Side-chain replacements in a minibinder against a Streptosporangiaceae anti-sigma factor antagonist

Target, the anti-sigma factor antagonist (possibly one domain of it): MTAAVELTPMSNGSDDRILVAALTGALDHSNADQLREDVRAALAPEQRELVLDLTALEFCDSTGLRTLLDVRELLSERGGAVSLVNLNARLSKMFRITGLIRGFEVTADLAEALGGARARIRSSSS

Starting minibinder, 85 residues: PDEELIDAITREAYSLSRRILEPHERPAEEEALERAREALRAYMEVEGDDPPDEDLLALAMHIALNPDAEIPRTPEEFERFWDEN

Structure prediction before any mutation:
């Protein structure tokens, strides 16, 4: 029923204050609440940076955009941010045109996103 | 043009756009909504009566976030808008 979008946490060799996860499928109104809850459940208490690998995200409508902003708020409440990685060409263009790129750390690859997240953590710890 | 659709899309676009902006960056709501409505009307006239809702939303958000952006008016201007943004 709700298998249209799936959040899959990924192992990383990085800071345990960063959650890395793949987002797969189509994000729309039928699964927005599920995604918000899945993110909340996946975040350990010490995790305040989220890196989402969007390689397998095929579709995202206006409800999907709103949902990503809701997820950003979850991380902002913890003093952190959301990085988006590997947007396909269509989604990347949509993010640029809509201005959503301003609300997220959008990077070309995972290493760049992890570097940024680590830098933000170091800044908040000092 | 379908004014109910235009109004719904522009309100959605502004709602999303203001979440991206810092409070001091936000344009006056009435002005942003009016510019976004104007852009949607122009686009629907160029494309006929039924562009995809996703295109309408993206255009409206762009205009709402960029108060100095020129509103495209002609088919060529819209083609360039989509190609360059």
């Amino acid at each position: 029923m709700t298998a249209a979008v799936e959040l899959t946490p990924m192992s990383n060799g990085s800071d345990d204050r960063i959650l890395v996860a793949a987002l797969t499928g189509a994000l729309d109104h039928s699964n927005a609440d599920q995604l918000r809850e899945d993110v909340r459940a996946a975040l350990a208490p010490e995790q305040r940076e989220l890196v989402l690998d969007l390689t397998a995200l095929e579709f995202c409508d206006s409800t999907g955009l709103r949902t990503l902003l809701d997820v950003r708020e979850l991380l902002s409440e913890r003093g952190g941010a959301v990085s988006l990685v590997n947007l396909n060409a269509r989604l990347s263009k949509m993010f640029r045109i809509t201005g959503l790129i301003r609300g997220f750390e959008v990077t070309a690859d995972l290493a760049e996103a992890l570097g940024g997240a680590r830098a933000r953590i170091r800044s908040s710890s000092s | 043009p379908d004014e109910e659709l235009i109004d719904a899309i522009t309100r959605e676009a502004y709602s999303l756009s203001r979440r991206i902006l810092e409070p001091h960056e936000r344009p006056a709501e009435e002005e942003a909504l009016e510019r976004a409505r104007e852009a949607l009307r122009a686009y629907m006239e160029v494309e006929g009566d039924d562009p995809p809702d996703e295109d309408l939303l993206a255009l409206a958000m762009h205009i709402a976030l960029n108060p100095d952006a020129e509103i495209p008016r002609t088919p060529e201007e819209f083609e360039r808008f989509w190609d360059e943004n």

The site is mostly helical and spans two stretches of the target. One runs from Asp61 to Glu73 and mixes Leu65 and Leu69 with polar and charged side chains. The other runs from Lys93 to Gly103 and offers Met94, Ile97, Thr98 and Leu100 for packing. The binder faces them with helices 1, 3 and 4. Every statement about binding here rests on prediction, with structures and outcomes alike computed rather than measured.

1. Problem: Binder Glu54, in helix 3, makes no lasting contact with the target. What does Glu54Tyr do? Solution: The modelled interface is essentially unchanged, and the starting design remains the current lead. The tyrosine lies against target Asp61, Arg90 and Met94, and binder Ala58 also reaches that methionine. The added contacts bring no evident benefit.

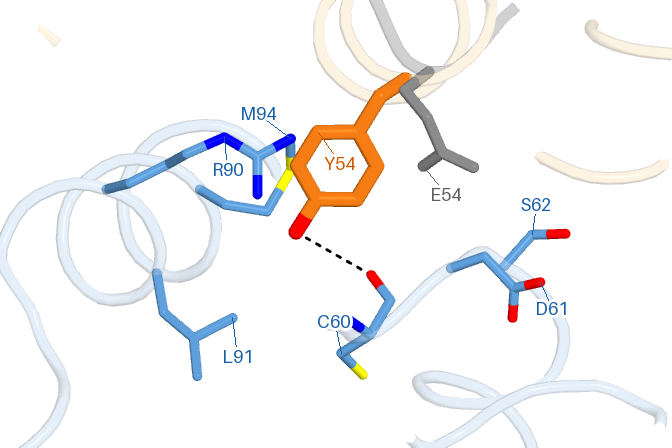
Glu54Tyr near target Asp61, Arg90 and Met94, with the old side chain gray, the new one orange and target residues blue. Here and below, any dashes link polar atoms that lie close in one sampled model; the text goes by what most predictions agree on, which may be fewer bonds.

2. Problem: Binder Leu16, in helix 1, rests against target Arg66. How does Leu16Met fare? Solution: The modelled interface improves, and this mutant becomes the current lead. Methionine touches target Leu65 and Leu69 as well as Arg66, so its flexible, unbranched chain probably fits this nonpolar patch better. Elsewhere, binder Glu54 and Ala58 meet target Met94, binder Asp55 pairs with target Arg90, and binder Arg19 no longer sits close to the like charge of target Arg66.

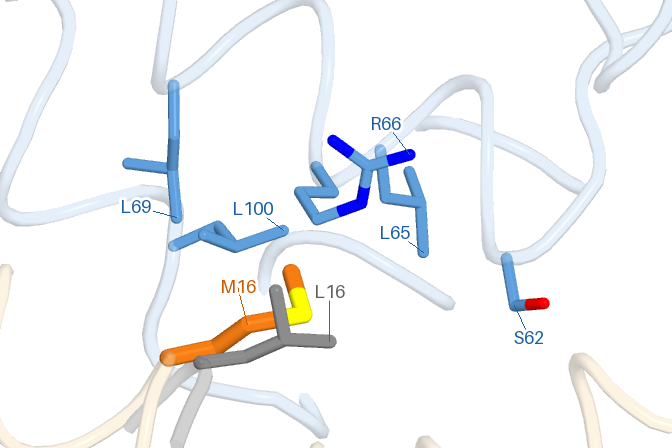
Leu16Met beside target Leu65, Arg66 and Leu69.

3. Problem: Binder Leu57, in helix 3, packs against target Ser62. What follows from Leu57Ala? Solution: The modelled interface deteriorates, so leucine stays. Alanine only grazes the serine, and binder Ala58 loses target Met94, while binder Ile20 trades target Gly99 for Arg102. A methyl group seems too short to fill the space.

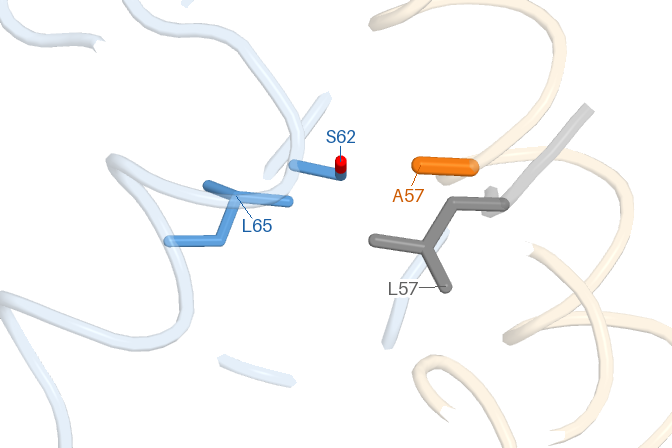
Leu57Ala with target Ser62 and Leu65.

4. Problem: Binder Ala58, in helix 3, contacts target Met94. What happens when Ala58Ser adds a hydroxyl? Solution: The modelled interface deteriorates, and the mutant is set aside. Serine merely brushes target Met94, Ile97 and Thr98, and the salt bridge from binder Asp55 to target Arg90 disappears. These largely nonpolar surroundings may offer a hydroxyl little in return for shedding water.

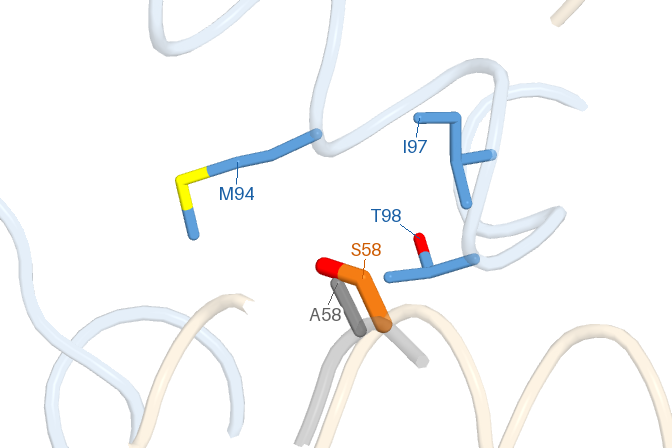
Ala58Ser among target Met94, Ile97 and Thr98.

5. Problem: Binder Glu54 now touches target Asp61, Ser62 and Met94 and forms a salt bridge with Arg90. Binder Trp82, in helix 4, covers target Ile97 and has a backbone hydrogen bond with Lys93. What is the effect of Glu54Phe+Trp82Asp? Solution: The modelled interface deteriorates sharply, and neither replacement is kept. Phenylalanine meets target Leu65, Arg90 and Met94, and aspartate pairs with target Lys93, but binder positions 81 and 82 both lose target Ile97. That loss is a plausible cause, although the two replacements cannot be separated.

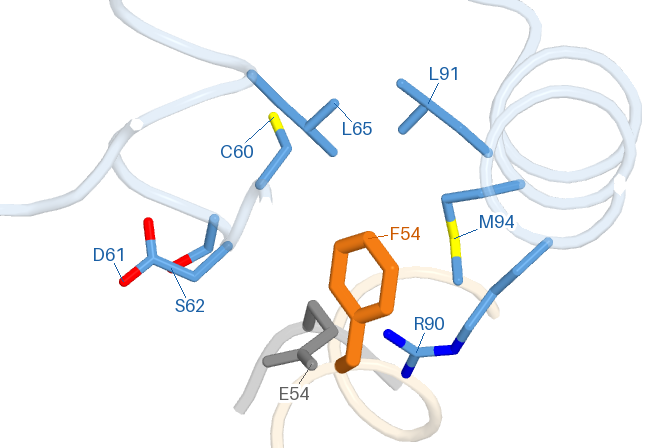
Glu54Phe near target Leu65, Arg90 and Met94.

6. Problem: Binder Glu12, in helix 1, and Asp55, in helix 3, form salt bridges with target Arg66 and Arg90, respectively. How does Glu12Trp+Asp55Ile compare? Solution: The current lead stands, as the modelled interface deteriorates. Tryptophan lies on target Ser62, Thr63 and Arg66, while isoleucine hardly reaches target Met94. Both bridges are gone, and binder Phe81 and Asn85 leave target Ile97. The new packing apparently fails to repay these losses.

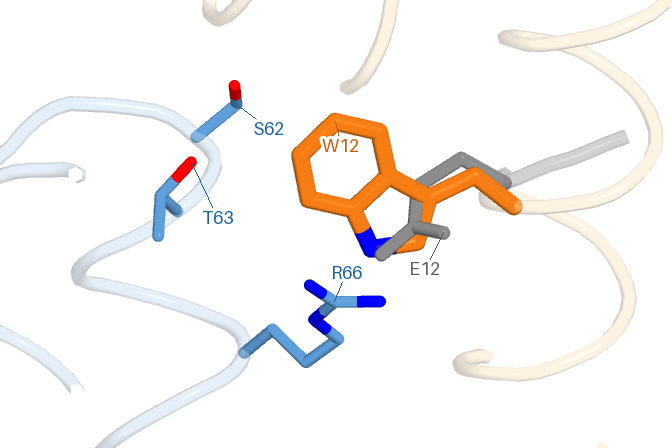
Glu12Trp with target Ser62, Thr63 and Arg66.

7. Problem: Binder Leu57 touches target Ser62, and binder Trp82 engages target Lys93 and Ile97. What comes of Leu57Thr+Trp82Leu? Solution: The modelled interface deteriorates, and both are dropped. Threonine keeps the serine contact and leucine keeps the backbone hydrogen bond, but position 82 no longer covers target Ile97. Binder Ala58 also loses target Met94. Reduced bulk at either replaced position could be responsible.

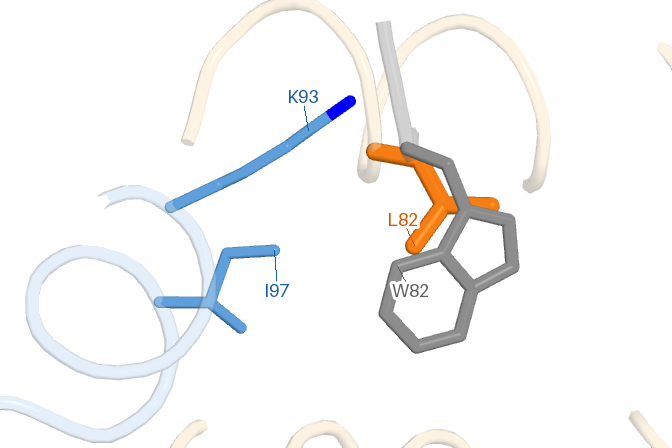
Trp82Leu beside target Lys93 and Ile97.

8. Problem: Binder Glu54 and Asp55 both pair with target Arg90, and the glutamate also touches target Asp61, Ser62 and Met94. What does Glu54Thr+Asp55Leu do? Solution: The modelled interface improves, making this mutant the current lead. Threonine forms a hydrogen bond to the backbone of target Ser62 and rests on Met94, which leucine only skims. The new bond may help, as may removing negative charge near target Asp61, but the credit belongs to the pair.

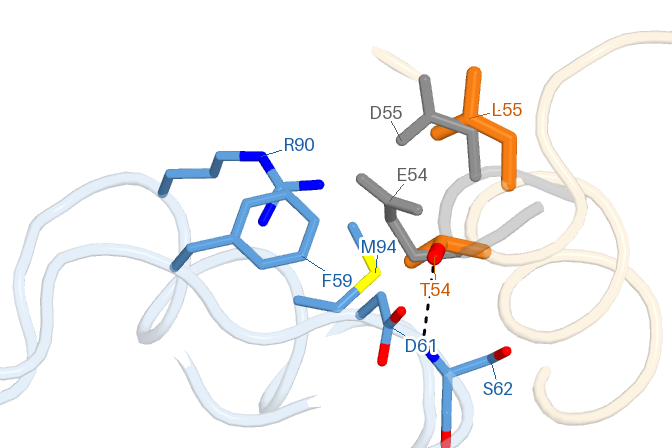
Glu54Thr+Asp55Leu with target Asp61, Ser62, Arg90 and Met94.

9. Problem: In the current lead, binder Ala58 is only just in reach of target Met94, Ile97 and Thr98. How does Ala58Ile fare? Solution: The modelled interface holds level, and alanine stays. Isoleucine packs against all three, while binder Thr54 shifts its packing from target Met94 to Ser62. A larger nonpolar group appears to fit, with its gains perhaps offset nearby.

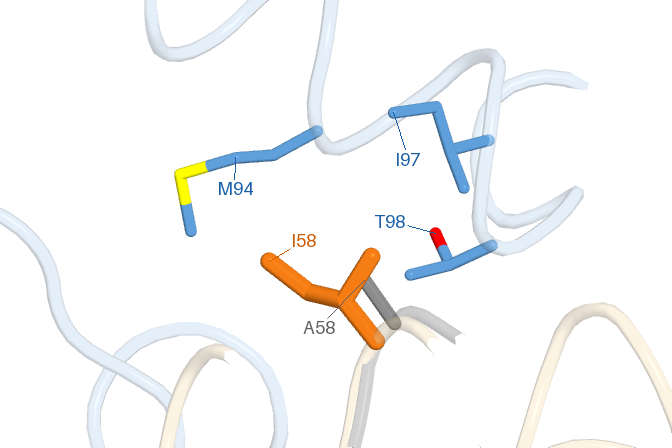
Ala58Ile among target Met94, Ile97 and Thr98.

10. Problem: Binder Ala58 still lightly touches those three target residues. What about Ala58Lys? Solution: The modelled interface deteriorates severely, and the mutant is discarded. No reliable bound arrangement is predicted, so its contacts cannot be read. Since isoleucine is tolerated, placing a charge in a largely nonpolar spot is a likelier cause than bulk alone.

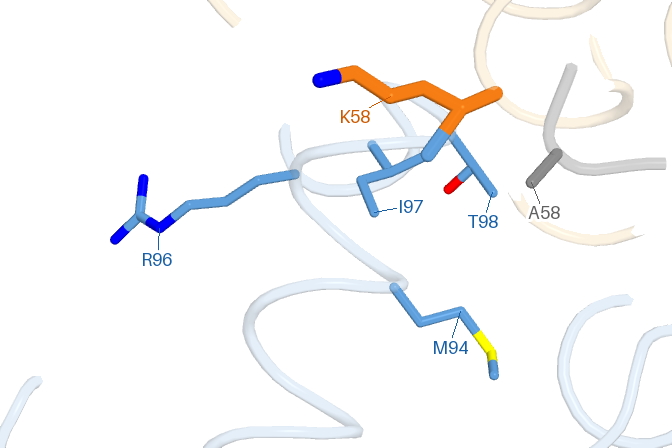
Ala58Lys with target Met94, Arg96, Ile97 and Thr98.

11. Problem: The binder's own Leu65, in helix 3, grazes target Thr98 and Gly99. What does Leu65Asp change? Solution: The modelled interface is much the same, and the replacement is not adopted. Aspartate makes only marginal contact with target Thr98, and binder Met61 loses target Leu100. The binder's leucine seems to contribute little.

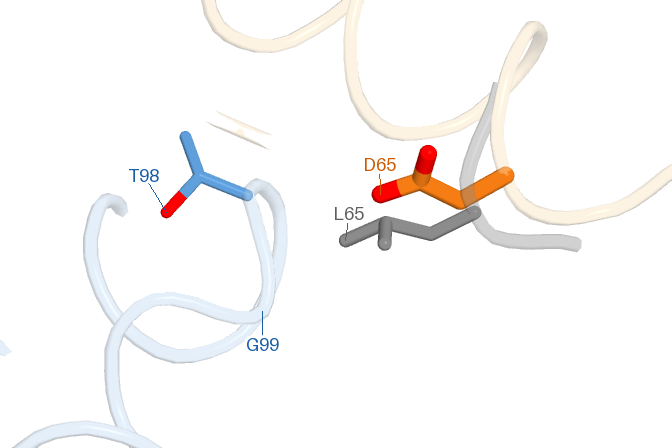
Binder Leu65Asp near target Thr98 and Gly99.

12. Problem: Binder Leu21, in a loop, scarcely reaches target Arg102, and binder Leu65 skims target Thr98 and Gly99. What results from Leu21Tyr+Leu65Arg? Solution: The modelled interface neither improves nor deteriorates appreciably, so the current lead stays. Tyrosine bonds to the backbone of target Gly99 and lies against it and Arg102. The new arginine bonds to the backbone of target Thr98. Binder Ile20 loses target Gly99, which may cancel these hydrogen bonds' benefit.

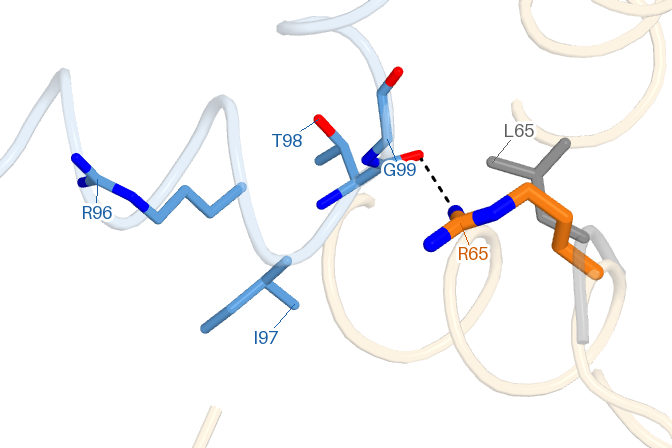
Binder Leu65Arg near target Ile97, Thr98 and Gly99.

13. Problem: Binder Ile20, in helix 1, sits against target Gly99 and Leu100. How does Ile20Glu compare? Solution: The modelled interface deteriorates greatly, and isoleucine is retained. The prediction gives no trustworthy placement of this mutant. Presumably a carboxylate is costly to bury where a hydrocarbon covers the target's glycine and leucine.

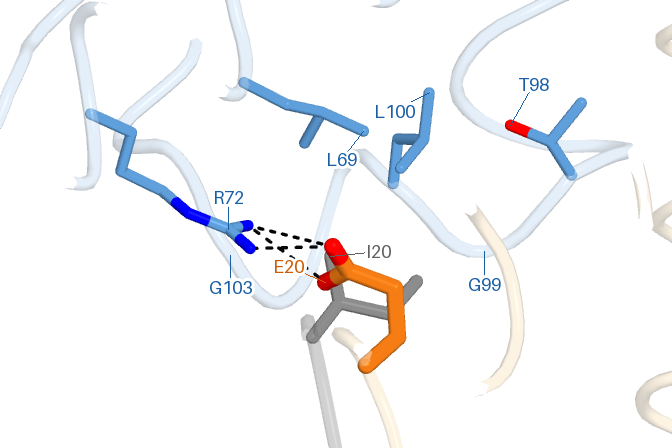
Ile20Glu with target Leu69, Gly99 and Leu100.

14. Problem: Binder Thr54 hydrogen-bonds to the backbone of target Ser62 and touches Met94. What happens when Thr54Val exchanges its hydroxyl for a methyl? Solution: Little changes in the quality of the modelled interface, and threonine stays. Valine packs against target Asp61 and Ser62 without the hydrogen bond. That bond therefore looks dispensable when a similarly shaped side chain takes over.

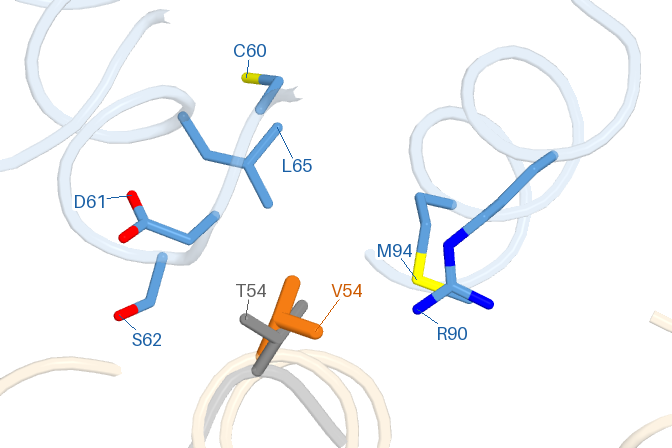
Thr54Val beside target Asp61, Ser62 and Met94.

15. Problem: Binder Leu65 remains in slight contact with target Thr98 and Gly99. What does Leu65Arg do alone? Solution: The modelled interface improves, and the mutant takes over as the current lead. Arginine hydrogen-bonds to the backbone of target Ile97 and Thr98 and lies along Thr98 and Gly99. Its long chain and hydrogen-bond donors plausibly suit exposed carbonyls. Comparison with mutant 12 suggests that Leu21Tyr masks the benefit.

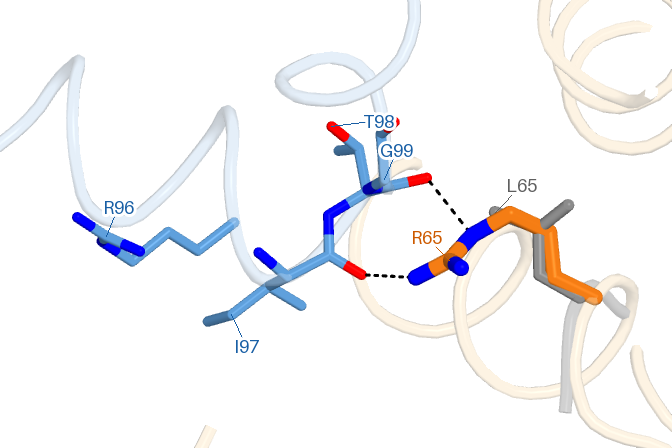
Binder Leu65Arg with target Arg96, Ile97, Thr98 and Gly99.

16. Problem: Binder Leu55 now rests on target Met94. What is the effect of Leu55Phe? Solution: The modelled interface holds steady, so leucine is kept. Phenylalanine touches the same methionine, while binder Thr54 exchanges its hydrogen bond and methionine contact for packing on target Asp61 and Ser62. The ring appears to offer no net advantage.

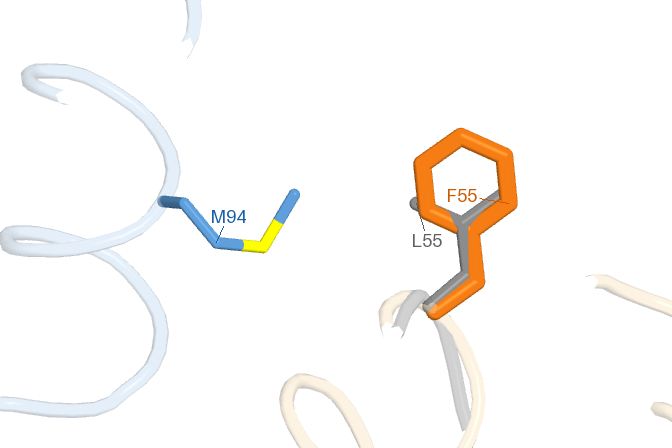
Leu55Phe beside target Met94.

17. Problem: Binder Arg65 bonds to the backbone of target Ile97 and Thr98 and packs along Thr98 and Gly99. How does Arg65Ala fare? Solution: The modelled interface comes out about equal, and arginine remains. Alanine has no persistent target contact, so the contacts do not explain this result. It cautions against crediting the gain in mutant 15 to hydrogen bonds alone.

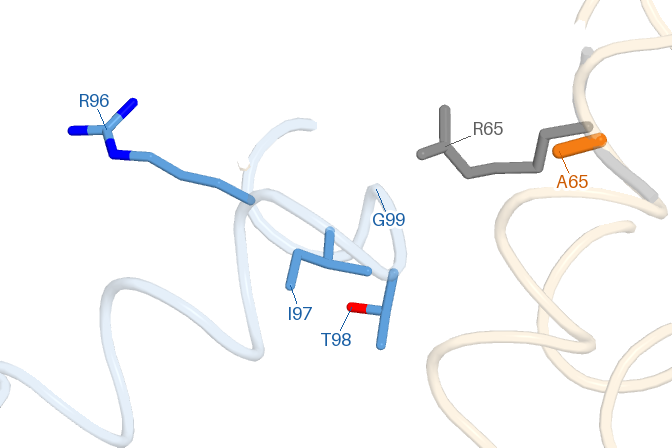
Arg65Ala near target Ile97, Thr98 and Gly99.

18. Problem: Binder Arg19, in helix 1, pairs with target Asp70, packs against Leu69, and makes hydrogen bonds involving backbone with Leu69 and Arg72. Binder Asp53, in helix 3, brushes target Ser62. What does Arg19Trp+Asp53Asn do? Solution: The modelled interface deteriorates, and neither is adopted. Tryptophan touches target Leu69 and Glu73 and keeps the Arg72 bond, but loses the salt bridge and the Leu69 bond. Binder Ser15 gains a hydrogen bond to target Arg66. Asparagine stays as peripheral as aspartate, so losing arginine is the likelier, though unproven, cause.

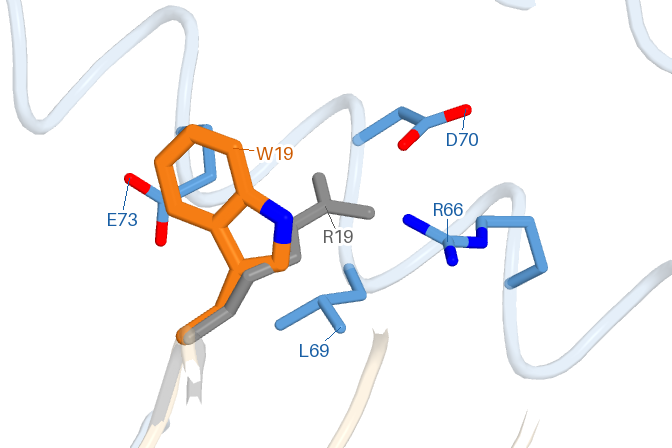
Arg19Trp with target Leu69, Asp70 and Glu73.

The best design overall is mutant 15, carrying Leu16Met+Glu54Thr+Asp55Leu+Leu65Arg. Its modelled interface is confidently predicted and greatly improved over the start.

Final sequence: PDEELIDAITREAYSMSRRILEPHERPAEEEALERAREALRAYMEVEGDDPPDTLLLALAMHIARNPDAEIPRTPEEFERFWDEN

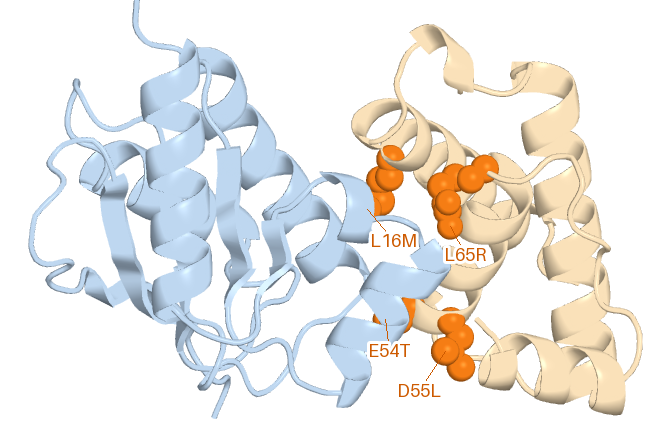
The final complex, with the target pale blue, the binder pale orange and side chains that differ from the start as orange spheres.

Against this target, the predictions favor nonpolar packing bordered by complementary charges. On binder helix 1, that means a flexible Met16 against target Leu65, Arg66, Leu69 and Leu100, and a hydrophobic Ile20 over target Gly99 and Leu100. Around them, binder Glu12, Arg19 and the loop residue Glu25 pair with target Arg66, Asp70 and Arg102, respectively, though none of these bridges is tested alone.

On binder helix 3, the predictions favor a compact threonine or valine at 54 alongside leucine or phenylalanine at 55, leucine's reach at 57, and a nonpolar residue at 58. Binder Met61 and His62 meet the target stretch from Ile97 to Leu100. Arginine is the choice at binder position 65, although alanine does about as well. On helix 4, the aromatic Phe81 and Trp82 cover target Ile97.

The predictions weigh most heavily against glutamate at binder position 20, lysine at 58 and Glu54Phe+Trp82Asp. They also disfavor serine at 58, alanine at 57, and the other paired replacements that remove binder Glu12, Arg19 or Trp82. Extra contacts alone do not ensure stronger predicted binding.